A binder for this site on ribonuclease P protein component 1, from Euryarchaeota, must cover nonpolar side chains that lie among arginines and lysines, whose charges are costly to bury without a partner. The site spans helix, strand and loop, and the binder here is a nanobody (VHH). All structures and binding outcomes below come from computation, and none has been measured.

Target sequence: MSARKILAVLRSGIIGKEVEVLASPDPSLIGVRGEVIDETRKTLKILRGSKAVVLAKENVVLLIDGLRVDGKLLLGRPEERLKKRYRI

Starting nanobody: QVQLVESGGGLVQAGGSLRLSCTASGYLSSLDLLAWYRQAPGKERELVAAILRNGVAAYADSVKGRFTISRDNTKNTVSLQMDSLKPEDTAVYYCNAIETSDDPADDEEFWGQGTQVTVSS

A model of the two together, with the target as the first chain:
Amino acid sequence: MSARKILAVLRSGIIGKEVEVLASPDPSLIGVRGEVIDETRKTLKILRGSKAVVLAKENVVLLIDGLRVDGKLLLGRPEERLKKRYRI
Amino acid sequence: QVQLVESGGGLVQAGGSLRLSCTASGYLSSLDLLAWYRQAPGKERELVAAILRNGVAAYADSVKGRFTISRDNTKNTVSLQMDSLKPEDTAVYYCNAIETSDDPADDEEFWGQGTQVTVSS
């Protein structure tokens, strides 16, 4: 994954991406894999087989396209999280 | 116009540590995404680590737990602390910055000239 692809994920969201939970305070979630089917400001919903699993973004580290991503990077909705309120 | 200058590369034995620094001629606090890439001979350039303005970072799985990216906006620097170095970390390391725009087509990307890191076995 490139820095430009990180920006693309931040701008458009990760719905449709395959993710794996690498770290979580809930150990039953570690190793869970699935396609992201919904994204809110603070959560992701992934589809594991026929069952949905809800992840709190701030509590997880995810594997996305070979990159270990702290879920805090994804906080907020895509249209809001790159606003340049402090540029300059 | 932003210019990036890397420093801190060199020769080190396996298991050792190096700290790379990258200094910007502009304000790093205005740059949205800072990153380190590396390129070994005969290989494609790869992302090693990236850091947002708010300090949240992402890392390549190949450097898991061994490398730490940080930024210091008061010194206009981004750094890469590299610990537990392995011969396969041998590469030219490049500093990279992206200044984002409301229109992604207008994003500006900047590259340093690179610094050599050599890890002997």
């Amino acid at each position: 994954m490139s820095a430009r692809k990180i920006l693309a994920v931040l701008r458009s969201g990760i719905i449709g991406k395959e993710v794996e939970v690498l770290a979580s305070p809930d150990p039953s979630l570690i190793g869970v894999r699935g396609e992201v089917i919904d994204e809110t400001r603070k959560t992701l919903k992934i589809l594991r087989g026929s069952k949905a699993v809800v992840l709190a973004k701030e509590n997880v580290v995810l594997l996305i396209d070979g990159l270990r991503v702290d879920g805090k990077l994804l906080l907020g909705r895509p249209e809001e999280r790159l606003k340049k309120r402090y540029r300059i | 116009q932003v210019q990036l200058v890397e420093s801190g590369g060199g020769l080190v034995q396996a298991g050792g540590s190096l700290r790379l620094s990258c200094t910007a001629s502009g304000y790093l606090s205005s740059l949205d995404l800072l990153a380190w890439y590396r390129q070994a001979p005969g290989k494609e350039r790869e992302l090693v680590a990236a850091i947002l303005r708010n300090g949240v970072a992402a890392y390549a799985d190949s450097v898991k737990g061994r490398f730490t990216i940080s930024r210091d906006n008061t010194k206009n620097t981004v750094s890469l602390q590299m610990d537990s170095l392995k011969p396969e970390d041998t590469a030219v390391y490049y500093c990279n910055a992206i200044e984002t725009s409301d229109d992604p087509a207008d994003d500006e990307e900047f590259w340093g000239q690179g610094t050599q890191v050599t890890v002997s076995s």

Residues are numbered sequentially along each chain, not by an antibody scheme. Every substitution is in the nanobody and is made on the reference, the best design so far, which at first is the starting sequence.

## Design 1: P104G

Problem: P104, in CDR3, rests against the target's R11. What follows from P104G?

Solution: The design scores far below the reference, and no reliable pose emerges. Glycine removes the ring that meets R11 and frees the backbone, so the loop probably loses both a contact surface and its shape.

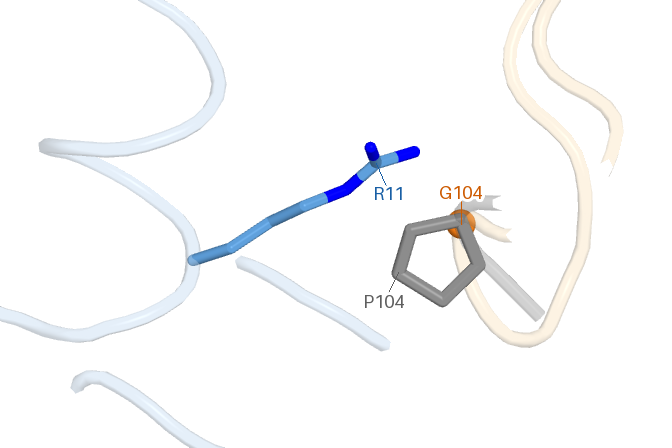
P104G beside target R11, with the old side chain in gray, the new one in orange and the target in blue. Throughout, dashed lines are the polar contacts of just the one model drawn; some don't hold up in repeat predictions, and the text doesn't count them.

## Design 2: L33P

Problem: L33, in CDR1, nestles against A3, I6 and L7 on the target's N-terminal helix. How does L33P fare?

Solution: It is far inferior by the score, with no dependable placement on the target. Proline is nonpolar but lacks leucine's reach, and it may also distort the CDR1 backbone.

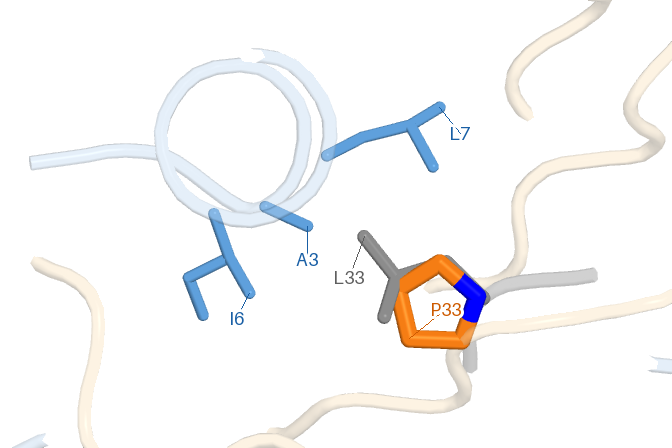
L33P with target A3, I6 and L7.

## Design 3: L33G

Problem: What does L33G do at that same contact with target A3, I6 and L7?

Solution: This design also scores far below the reference, and its pose is uncertain. Glycine has no ring to impose a kink, which suggests that losing leucine's nonpolar bulk is damaging in itself.

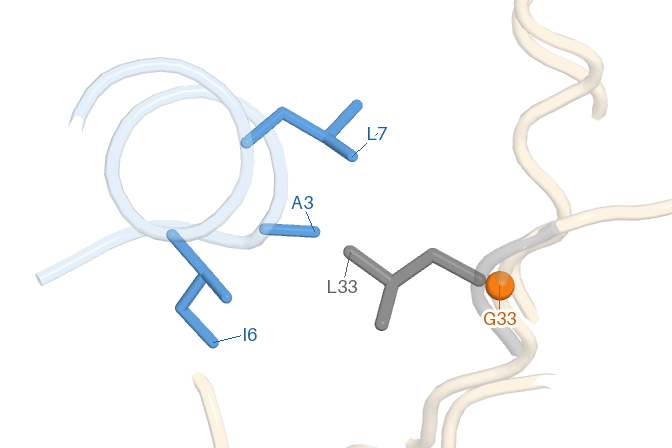
L33G, overlaid on the reference pose, with target A3, I6 and L7.

## Design 4: S101T

Problem: S101, in CDR3, is hydrogen-bonded to the target's R11 through a backbone group. What is the effect of S101T?

Solution: The variant scores below the reference and cannot be placed with confidence. Threonine keeps the hydroxyl but adds a methyl branch, which may crowd this part of the loop.

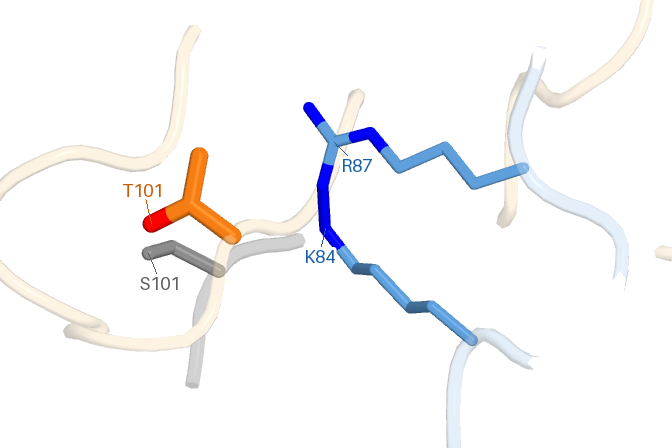
S101T, overlaid on the reference pose, near target K84 and R87.

## Design 5: A35Y

Problem: A35, in CDR1, only grazes the target's A3. How does A35Y, which supplies an aromatic ring, compare?

Solution: By the score it is far inferior, and no clear binding mode is predicted. Nearby L33 and Y37 already press on target A3, so there is probably no room for the ring. A light contact need not mean an empty pocket.

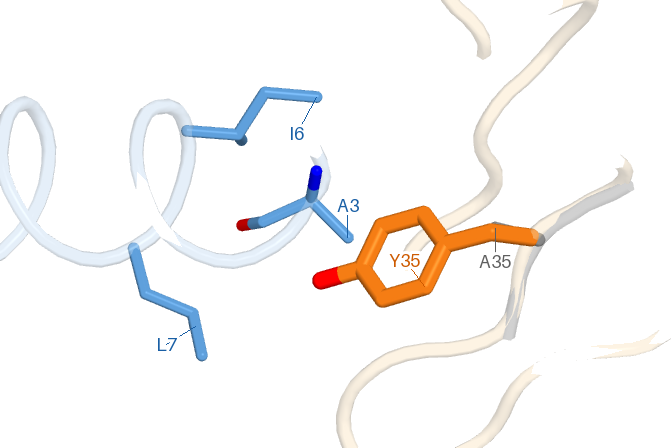
A35Y, overlaid on the reference pose, with target A3, I6 and L7.

## Design 6: E109D

Problem: E109, in CDR3, lies along the target's R4 and forms a salt bridge with it. What happens with E109D?

Solution: It scores below the reference, without a trustworthy pose. Aspartate has the same charge but is a methylene shorter, and may be unable to lie along the arginine as glutamate does.

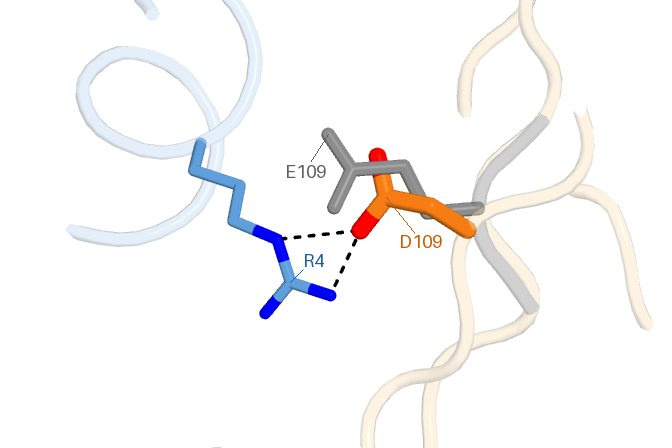
E109D beside target R4.

## Design 7: L33E

Problem: L33E puts an acid where leucine meets target A3, I6 and L7, not far from target R4. What is the result?

Solution: The design falls far below the reference in score, and its placement is unresolved. The immediate partners are all nonpolar, so the carboxylate would probably give up its water with little in return.

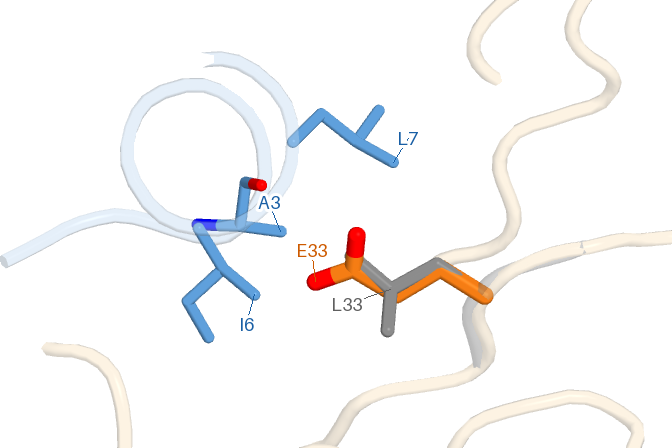
L33E, overlaid on the reference pose, with target A3, I6 and L7.

## Design 8: L52N

Problem: L52, in CDR2, sits against the target's L10 and L73. How does L52N perform?

Solution: It is far inferior by the score and yields no convincing pose. Asparagine branches much as leucine does, but two leucine side chains offer its amide no hydrogen bonds, which likely explains the loss.

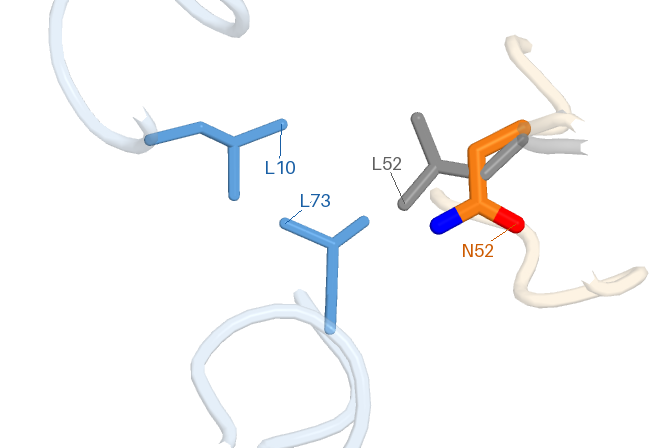
L52N, overlaid on the reference pose, with target L10 and L73.

## Design 9: S101D

Problem: S101 has a backbone hydrogen bond to the target's R11. What comes of adding a negative charge with S101D?

Solution: The variant scores below the reference. D101 keeps that bond and gains no salt bridge, so the contacts do not explain the drop. Aspartate and threonine are both larger than serine, hinting that the loop prefers a small residue here.

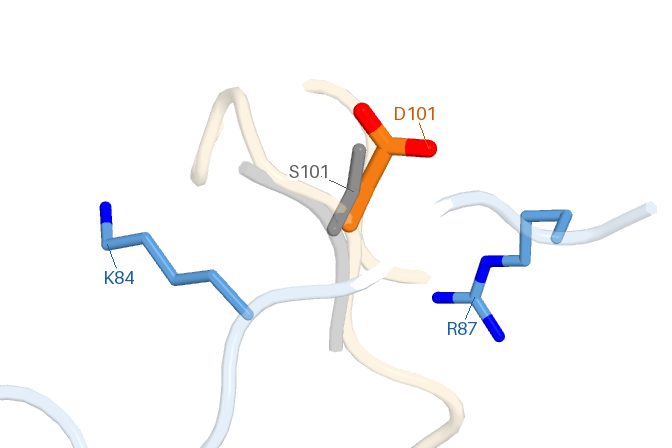
S101D near target K84 and R87.

## Design 10: L52I

Problem: L52 contacts both L10 and L73 of the target. Where does its isomer, L52I, stand?

Solution: It is inferior to the reference by the score. I52 still meets L73 but loses L10, probably because it branches closer to the backbone. Together with L52N, this suggests that the position needs leucine's shape as well as its nonpolar character.

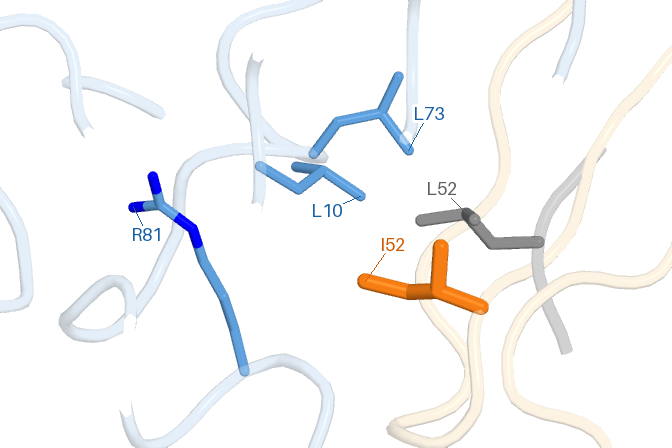
L52I with target L10, L73 and R81.

## Design 11: Y59N

Problem: Y59, in CDR2, forms a backbone-to-backbone hydrogen bond with R68 on a target strand. What does Y59N do?

Solution: This design scores above the reference and replaces it, so Y59N is carried forward. N59 makes the same bond, which requires no aromatic ring. The contacts leave the gain unexplained, though a smaller side chain may let the two backbones settle together more easily.

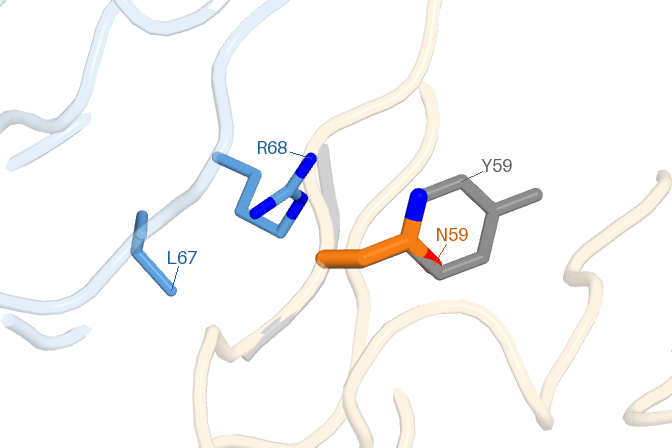
Y59N with target L67 and R68.

## Design 12: A57T

Problem: A57, in CDR2, brushes the target's R68, D70 and L73. How does A57T compare?

Solution: It scores below the reference. T57 lightly touches only D70 and L73. In the framework, D61 loses its packing on target L63 and its backbone bond to target G66, while K64 comes near the like-charged target R68. The larger side chain seems to shift the nanobody along this edge of the interface.

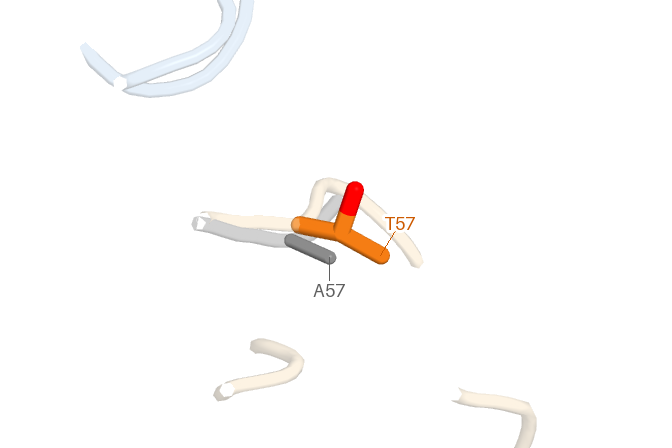
A57T, with no target residue close enough to be drawn.

## Design 13: L33R

Problem: L33R places a long, positively charged side chain where leucine meets target A3, I6 and L7. What is the outcome?

Solution: The design is far inferior by the score, and its pose remains in doubt. Arginine would bring charge onto a nonpolar patch close to target R4. The simplest reading of proline, glycine, glutamate and arginine together is that none reproduces leucine's hydrophobic fit.

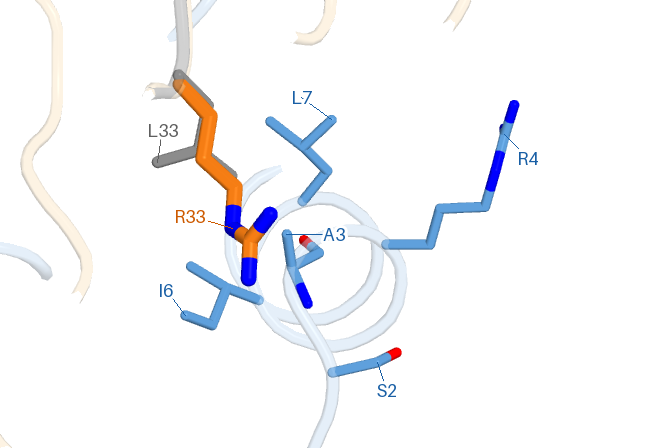
L33R, overlaid on the reference pose, with target S2, A3, R4, I6 and L7.

## Design 14: E99Y

Problem: E99, in CDR3, has no consistent contact with the target. What follows from E99Y?

Solution: Superior by the score, this design becomes the reference, carrying Y59N+E99Y. Y99 makes light contact with the target's K84. An aromatic ring can lie against a lysine side chain, which may help, although so faint a contact is thin evidence for the cause.

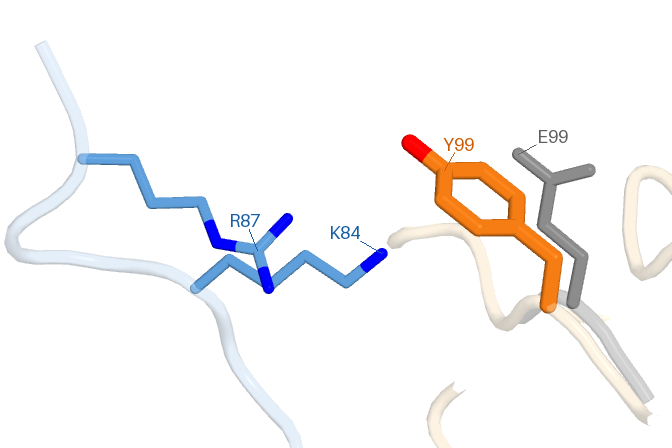
E99Y near target K84 and R87.

## Design 15: E109D

Problem: In the current reference, E109 still packs against the target's R4 and pairs with its charge. How does E109D fare in this background?

Solution: Here it scores far below the reference. D109 keeps the salt bridge but no longer packs along R4. Since the substitution loses in both backgrounds, glutamate's length appears to matter in addition to its charge.

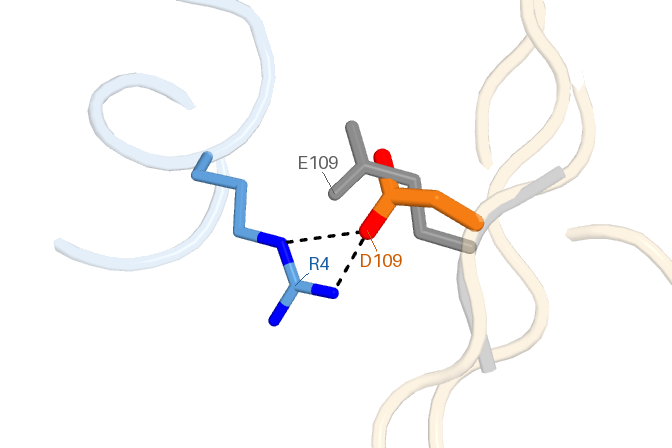
E109D next to target R4.

## Design 16: V56G

Problem: V56, in CDR2, presses on the target's D70, K72 and L73. What does removing its side chain with V56G do?

Solution: The design scores far above the reference and takes its place. G56 only skims K72 and L73, but the nanobody's N54 gains a hydrogen bond to the backbone of K72. Valine may have held the loop away from the target, or glycine may allow a more suitable turn.

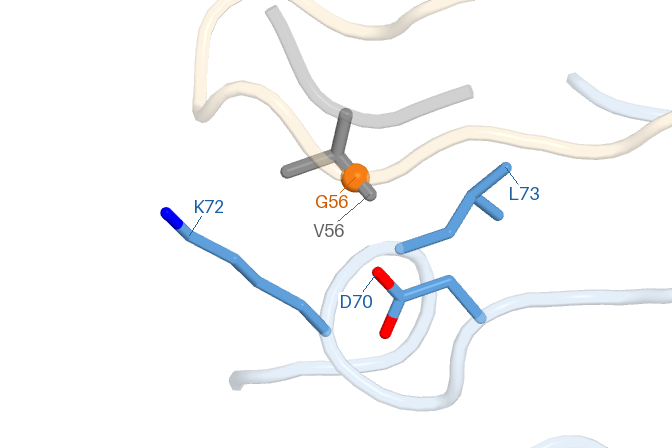
V56G with target D70, K72 and L73.

## What the target asks of a binder

The best design overall is V56G+Y59N+E99Y. It scores far above the starting nanobody, and its interface is predicted with confidence.

Final sequence: QVQLVESGGGLVQAGGSLRLSCTASGYLSSLDLLAWYRQAPGKERELVAAILRNGGAANADSVKGRFTISRDNTKNTVSLQMDSLKPEDTAVYYCNAIYTSDDPADDEEFWGQGTQVTVSS

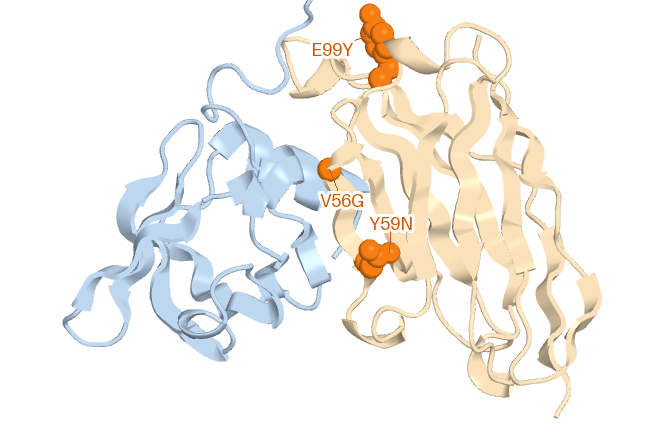
The whole final complex, with the target in pale blue, the nanobody in pale orange and the side chains that differ from the start as orange spheres.

The predictions favor a closely fitted nonpolar center, with leucine at 33 against target A3, I6 and L7, and leucine at 52 against target L10 and L73. The nanobody's Y37, L47 and I98 extend this packing, though they are not varied here.

Around that center, they favor side chains that both lie along the target's basic residues and suit their charge. E109 packs on target R4 and forms a salt bridge with it, P104 and S101 meet target R11, and Y99 rests on target K84 in the final model. The untested D107, D32 and D61 form salt bridges with target R11, K84 and R68, respectively.

In CDR2, the predictions favor compact residues at 56, 57 and 59. With G56, A57 and N59, the final model has backbone-to-backbone bonds from A57 to target D70 and from N59 to target R68, and N54 bonds to the backbone of target K72.

They disfavor charge, glycine or proline at 33, asparagine or isoleucine at 52, added bulk at 35, 57 or 101, glycine at 104 and a shorter acid at 109.